# A minibinder against a Flavobacterium TonB-like protein

The binder covers a surface of the Flavobacterium TonB-like protein where a run of mostly hydrophobic strand residues meets a helix bearing aromatic side chains. Polar and charged groups line the rim.

Target sequence: MGAVIPPNSMQEGTFKYNIIYNSTDLDVLPVPENGMKKFYAFFSKNYIVPKAREEFRGRCFIIFVIEKDGSLSNFNIVKNSPKEIGEEAIRVLKTSPNWIPGKLKDRIVRSSYVLPITIK

Starting binder, 70 residues: EVVIDFADFAEAIKELMEKLKEKMDEELYRKLEEAFQALKDKAGSEDSEEFFRLFQRFMQILIEYLQRND

Predicted structure:
């Protein structure tokens, strides 16, 4: 057994132990290790507008989870932009440095985050 | 150019909120408007934990509506 998994988080009957909290419910917000400003710069530098959508201008919203170990997961694209735009955002997010996970009542928790991007 | 910038996002969202005013549940719209105003009041401190908490609150309200396909 290579990873520690809470015994009762592996079944549907134990869903509450795998809760993903909204960031607004946390005592300490998750943040990128080097701060949001450097994360924004990292994202903007690494995002390559897909060739098939070079003329797209607008916004895309990506929802993802900051895991307890700081990794990012469970990426979802809100259906308000061409899929290629969001797929490239997910590619970049998968290369992100780790985040510092959020906390609730002194416990590190999984939490959701919404990232808006604008293509001008 | 790909930008993550509250100022540009806030201007676009103001226009969208005007279009959503008649379609969005009154209580949800009021919460969205309050969250938006709080963000504008904190616009000069975009690196602060308080700003990011307010930003996430605003976004979660907006996304909740958009995902309902109302």
């Amino acid at each position: 057994m290579g990873a520690v998994i809470p015994p009762n988080s592996m079944q549907e009957g134990t869903f509450k132990y795998n809760i993903i909290y909204n960031s607004t419910d946390l005592d300490v917000l998750p943040v990128p290790e080097n701060g949001m400003k450097k994360f924004y710069a990292f994202f903007s530098k690494n995002y390559i507008v897909p060739k098939a959508r070079e003329e797209f201008r607008g916004r895309c919203f990506i929802i993802f989870v900051i895991e307890k170990d700081g990794s990012l997961s469970n990426f979802n694209i809100v259906k308000n932009s061409p899929k290629e735009i969001g797929e490239e955002a997910i590619r970049v997010l998968k290369t992100s440095p780790n985040w510092i996970p959020g906390k609730l009542k002194d416990r590190i928790v999984r939490s959701s985050y919404v990232l808006p991007i604008t293509i001008k | 150019e790909v930008v993550i910038d509250f100022a540009d996002f806030a201007e676009a969202i103001k226009e969208l909120m005007e279009k959503l005013k008649e379609k969005m549940d009154e209580e949800l719209y009021r919460k969205l408007e309050e969250a938006f105003q709080a963000l504008k009041d904190k616009a000069g401190s975009e690196d602060s934990e308080e700003f990011f908490r307010l930003f996430q609150r605003f976004m979660q309200i907006l996304i909740e509506y958009l995902q309902r396909n109302d």

The binder's short first strand pairs with the target backbone at Thr118 and Lys120. Its helix 1 lies by target Arg59, and its helix 3 reaches from target Leu29 across Val114 to Phe61. All structures and binding changes here are computed, not measured. Each mutant is built on the baseline, meaning the best design so far.

## Helix 3 and the N-terminal segment

Here is what p.Phe52Leu + p.Gln56Leu + p.Ile63Phe does to this binder: it lowers predicted affinity. In the baseline, binder Phe52 rests on target Met36 and Tyr40, and binder Ile63 on target Phe61, Val78 and Val114. Between them, Gln56 lies against target Tyr113 and hydrogen-bonds to the Val114 backbone, which a leucine side chain cannot do. The mutant cannot be placed reliably, and no single replacement can be blamed.

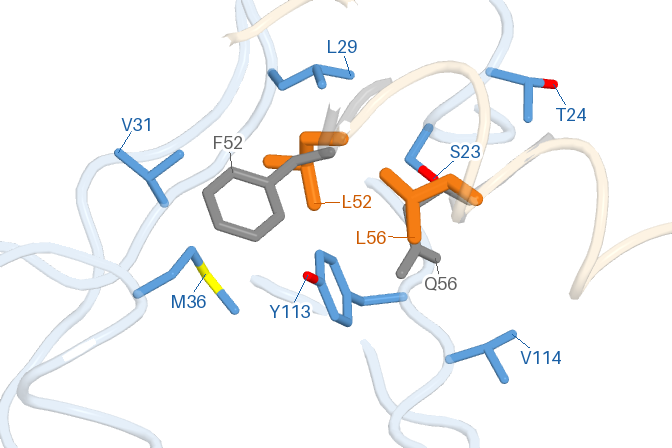
Binder p.Gln56Leu and p.Phe52Leu near target Met36, Tyr113 and Val114, with old side chains gray, new ones orange and target residues blue. In every panel, a dashed line is a polar contact in that particular model; the discussion ignores those that don't recur across predictions.

It would seem that p.Glu49Lys + p.Gln56Tyr + p.Leu66Met leaves modelled affinity lower. Binder Glu49 starts against target Leu29, while binder Leu66 only grazes target Phe61. The mutant's docking is uncertain, so its contacts are unknown. Exchanging the slender Gln56 amide for a bulky ring is one possible cause.

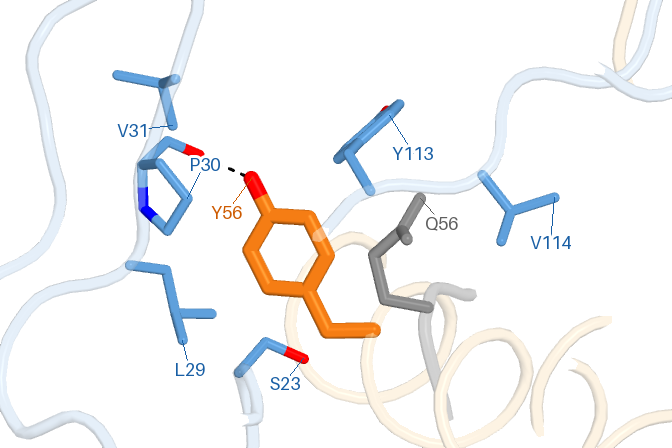
Binder p.Gln56Tyr near target Ser23, Tyr113 and Val114.

For p.Ile4Val + p.Asp8Glu + p.Gln56Leu, the direction of predicted binding is downward. Binder Ile4 starts among target Tyr40, Phe43 and Leu115, and binder Asp8 forms a salt bridge with target Lys120. Again no dependable arrangement emerges. All three mutants so far remove Gln56, which suggests that it matters, though none isolates it.

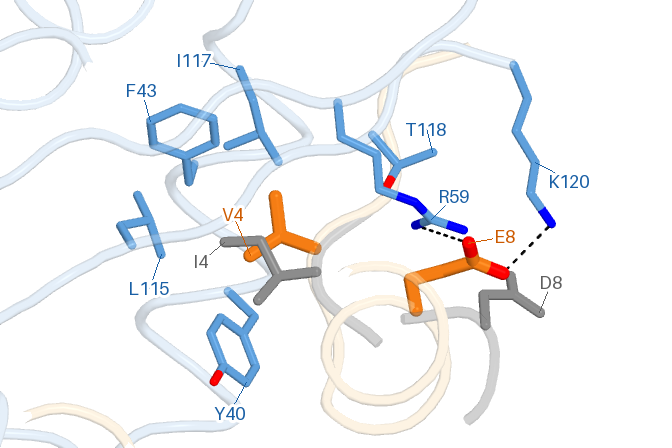
Binder p.Ile4Val and p.Asp8Glu near target Tyr40, Phe43, Leu115 and Lys120.

## The paired strand and the start of helix 3

What p.Val2Tyr does is keep predicted affinity about the same. Binder Val2 touches target Phe43 and Tyr47, whereas the larger tyrosine meets Tyr47, Val49 and Ile119. Binder Asp8 and Phe9 also lose contacts with target Arg59. The gains and losses may simply cancel.

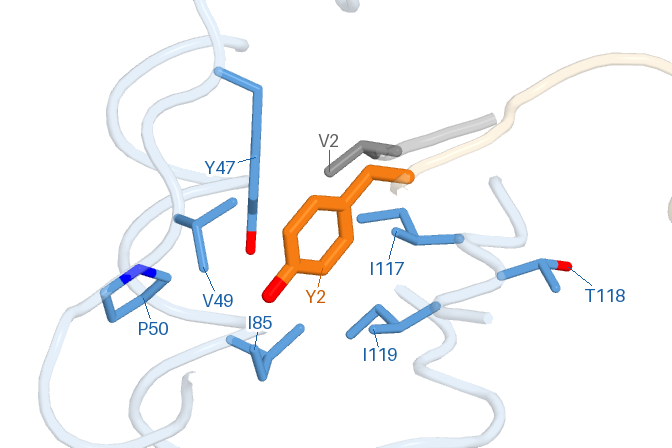
Binder p.Val2Tyr near target Tyr47, Val49 and Ile119.

It appears that p.Glu49Trp + p.Phe52Asn + p.Arg57Ile leaves computed affinity roughly where it was. Binder Trp49 only brushes target Asp27 and Leu29, and binder Ile57 keeps the contact with target Thr24. Binder Asn52 gives up the packing against target Met36 and Tyr40 but hydrogen-bonds to Tyr113, perhaps in compensation. In this combination, the ring at position 52 is dispensable.

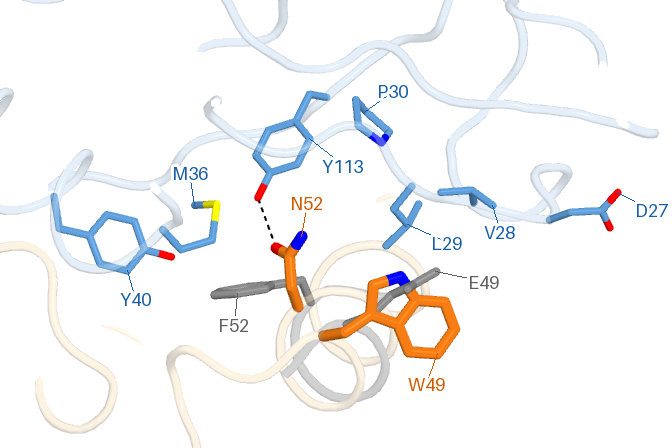
Binder p.Phe52Asn and p.Glu49Trp near target Leu29, Met36, Tyr40 and Tyr113.

For p.Glu1Tyr, predicted binding shows no clear movement. The backbone hydrogen bond to target Lys120 persists, and the new ring leans on that lysine. Strand pairing uses main-chain atoms, which probably explains the tolerance.

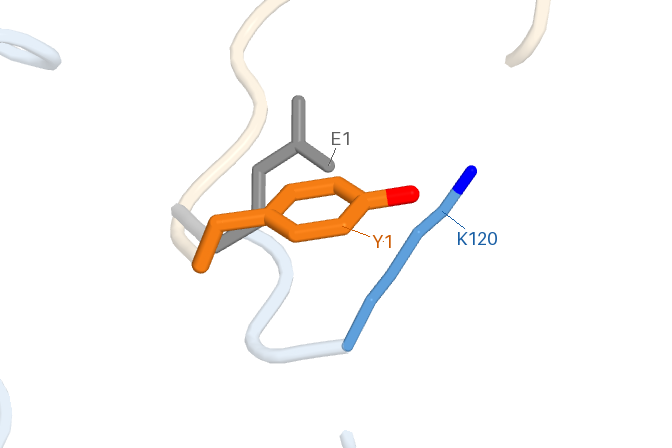
Binder p.Glu1Tyr beside target Lys120.

Here is what p.Val2Arg does: it keeps expected affinity about level. The arginine leaves target Phe43 and Tyr47 for Val49 and bonds to the Lys120 backbone, but approaches the like charge of target Arg57. The strand-pairing bonds of binder Glu1 and Val3 disappear, while binder Leu66 settles on target Phe61. A level outcome can conceal considerable rearrangement.

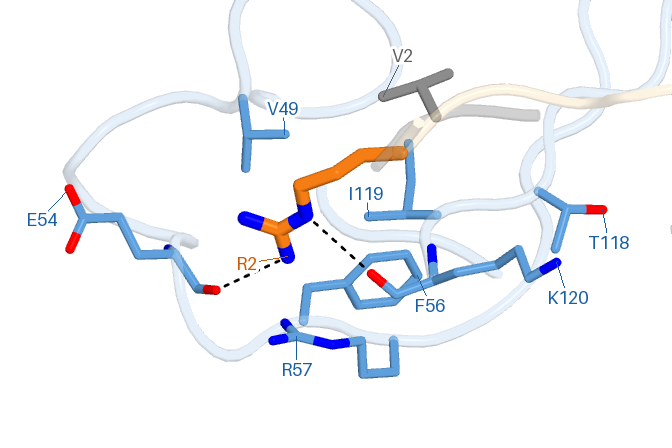
Binder p.Val2Arg near target Val49, Arg57 and Lys120.

## Helix 1, the preceding loop and the end of helix 3

It would seem that p.Ala12Ser leaves predicted affinity higher, and this mutant becomes the baseline. Binder Ala12 scarcely reaches target Arg59, whereas Ser12 hydrogen-bonds to it through the binder backbone, and the equivalent bond from binder Asp8 is lost. Since the bond does not use the hydroxyl, the benefit may come from how helix 1 sits against the arginine.

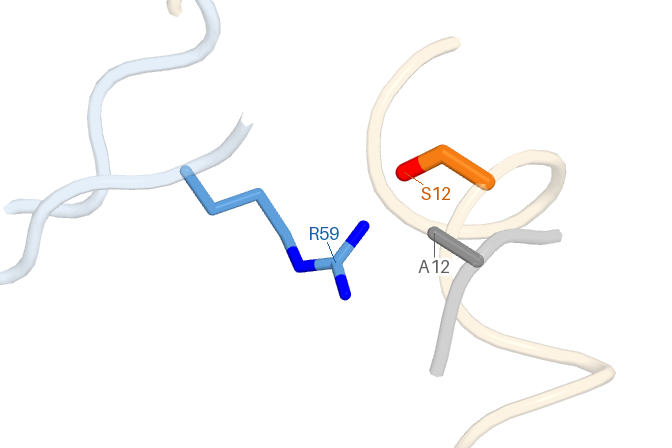
Binder p.Ala12Ser beside target Arg59.

For p.Glu1Ala + p.Ile4Met + p.Arg53Lys, modelled binding is essentially flat. Binder Ala1 keeps the strand pairing. Binder Met4 still meets target Tyr40 and Phe43, trading Ile117 for Leu115. Binder Lys53 holds the backbone of target Leu26 but not that of Asp27. Each replacement preserves much of the earlier chemistry, a likely reason so little changes.

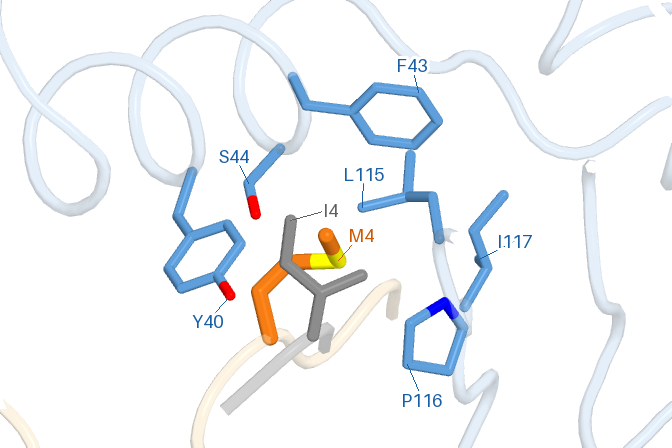
Binder p.Ile4Met near target Tyr40, Phe43, Leu115 and Ile117.

The effect of p.Leu66His is to lower predicted affinity. In this baseline, binder Leu66 lies on target Phe61 and Val78, while histidine finds no lasting partner. Binder Ile4, Phe9 and Ile63 also lose some packing. The polar ring seems a poor match for this greasy patch.

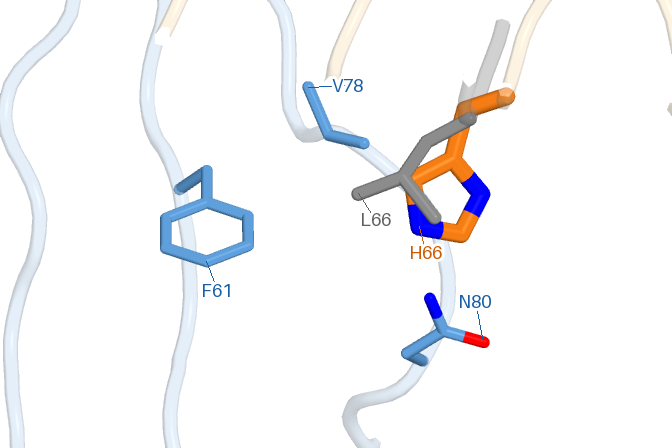
Binder p.Leu66His near target Phe61, Val78 and Asn80.

It appears that p.Ile4Leu + p.Asp5Ser + p.Arg57Glu leaves computed affinity far higher, and all three replacements join the baseline. Binder Leu4 retains target Tyr40, Phe43 and Ile117 and adds Leu115. Position 5 has no stable contact before or after, and binder Glu57 touches target Thr24 as arginine did. Binder Val2 gains packing on target Ser44 and Ile117 but loses its bond to Ser44, and binder Ser12 now nestles against target Arg59. Leucine branches farther from the backbone than isoleucine and may fill the pocket better, but its share cannot be separated from the others.

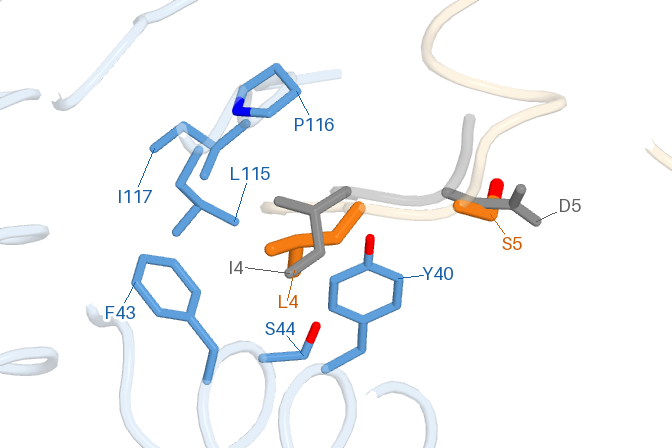
Binder p.Ile4Leu and p.Asp5Ser with target Tyr40, Phe43, Leu115 and Ile117.

For p.Asp8Glu, predicted binding moves downward. The salt bridge to target Lys120 survives, and the longer side chain also lies along that lysine, while binder Val3 loses its packing against target Thr118. The extra methylene may disturb the neighbouring strand.

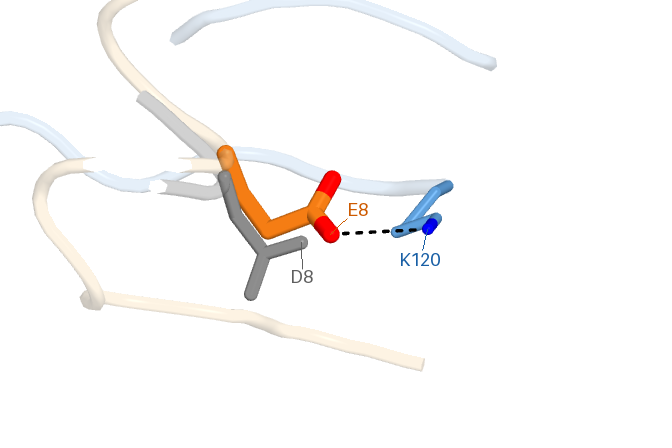
Binder p.Asp8Glu beside target Lys120.

Here is what p.Glu11Lys does: it reduces expected affinity. Neither residue holds a contact with the target. Binder Ile13 shifts from target Arg59 to Phe61, and binder Ser12 gains a hydrogen bond to Arg59. These contacts do not clearly explain the loss, though added positive charge may be unwelcome near a basic rim.

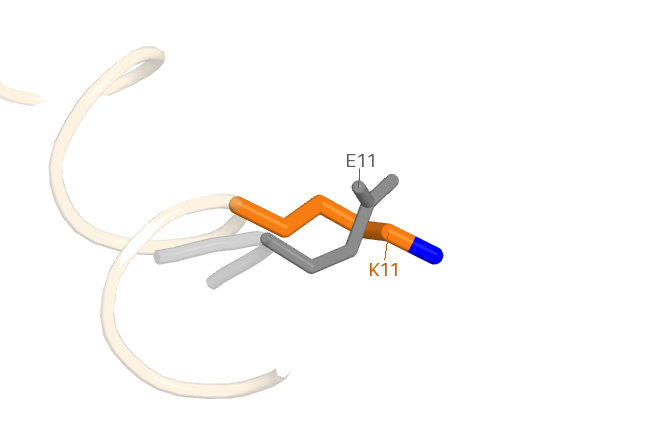
Binder p.Glu11Lys, with no target residue near enough to draw.

Repeated on the current baseline, p.Leu66His would seem to leave modelled affinity lower. This time histidine keeps leucine's contacts with target Phe61 and Val78. Taken together, the two mutants suggest that touching this patch is not enough and that nonpolar character matters.

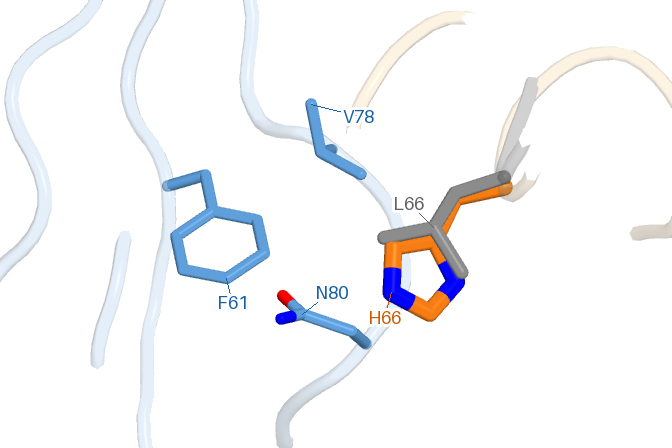
Binder p.Leu66His with target Phe61, Val78 and Asn80.

## Around target Tyr40 and Arg59

For p.Glu1Lys + p.Leu4Gln + p.Ile13Ala, the direction of predicted binding is steeply downward. Binder Lys1 keeps its backbone pairing. Binder Gln4 retains target Tyr40 and bonds to the Pro116 backbone, but loses Phe43, Leu115 and Ile117, and binder Val2 sheds packing too. Binder Ala13 no longer reaches target Arg59. Both the polar amide in a hydrophobic pocket and the shortened side chain could contribute.

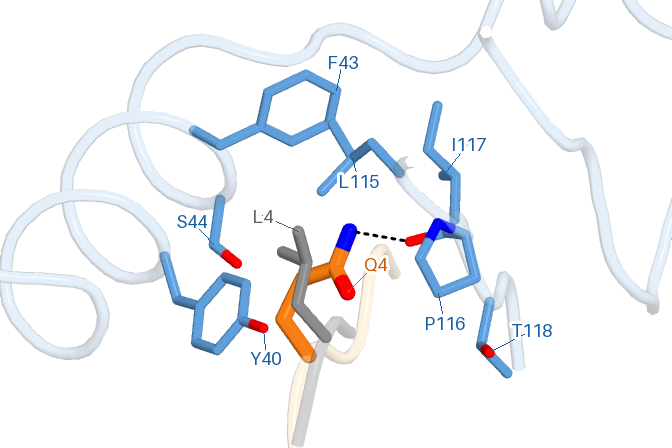
Binder p.Leu4Gln near target Tyr40, Phe43, Pro116 and Ile117.

What p.Ile13Thr does is lower predicted affinity sharply. Binder Ile13 lies against target Arg59, whose long side chain offers a surface for nonpolar packing. The smaller, more polar threonine loses that contact. Binder Ser12 also stops packing there, and binder Val2 withdraws from target Ser44 and Ile117. Ile13 may therefore help seat the whole N-terminal segment, and its removal could account for much of the previous mutant's drop.

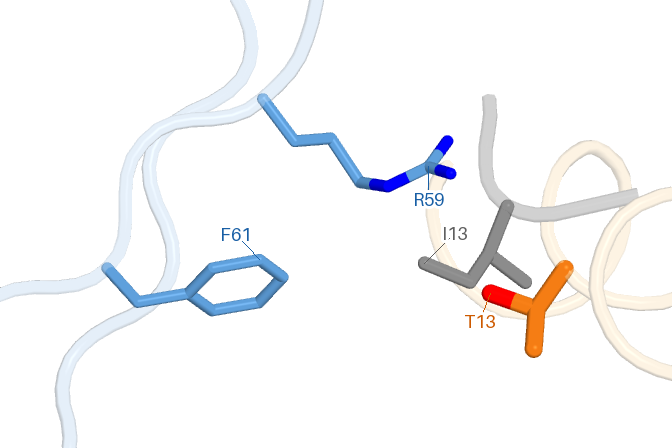
Binder p.Ile13Thr near target Arg59 and Phe61.

## The whole interface

The best design carries p.Ile4Leu + p.Asp5Ser + p.Ala12Ser + p.Arg57Glu. It is predicted to bind far better than the start, with a confidently modelled interface.

Final binder: EVVLSFADFAESIKELMEKLKEKMDEELYRKLEEAFQALKDKAGSEDSEEFFRLFQEFMQILIEYLQRND

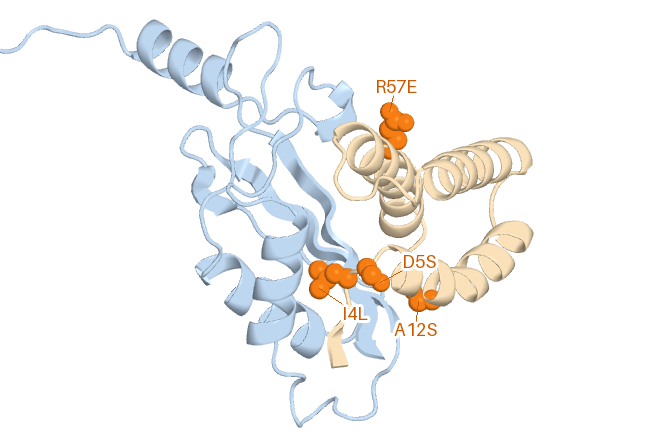
The final complex, with the target pale blue, the binder pale orange and side chains that differ from the start as orange spheres.

The predictions favor a binder that pairs a short strand with target Thr118 and Lys120, then places a hydrophobic residue, Leu4 in the best design, among target Tyr40, Phe43, Leu115 and Ile117. Binder positions 1 and 2 tolerate varied side chains. On helix 1, the favored residues are Ser12 and the bulky, nonpolar Ile13 against target Arg59, with the short acid Asp8 facing target Lys120.

On helix 3, the models place nonpolar Met59, Leu62, Ile63 and Leu66 around target Phe61. They also favor keeping binder Gln56 bonded to the backbone of target Val114, although that evidence comes only from combined replacements. They argue against histidine at binder position 66, a longer acid at 8, lysine at 11, possibly a polar residue at 4, and above all a smaller or more polar side chain at 13.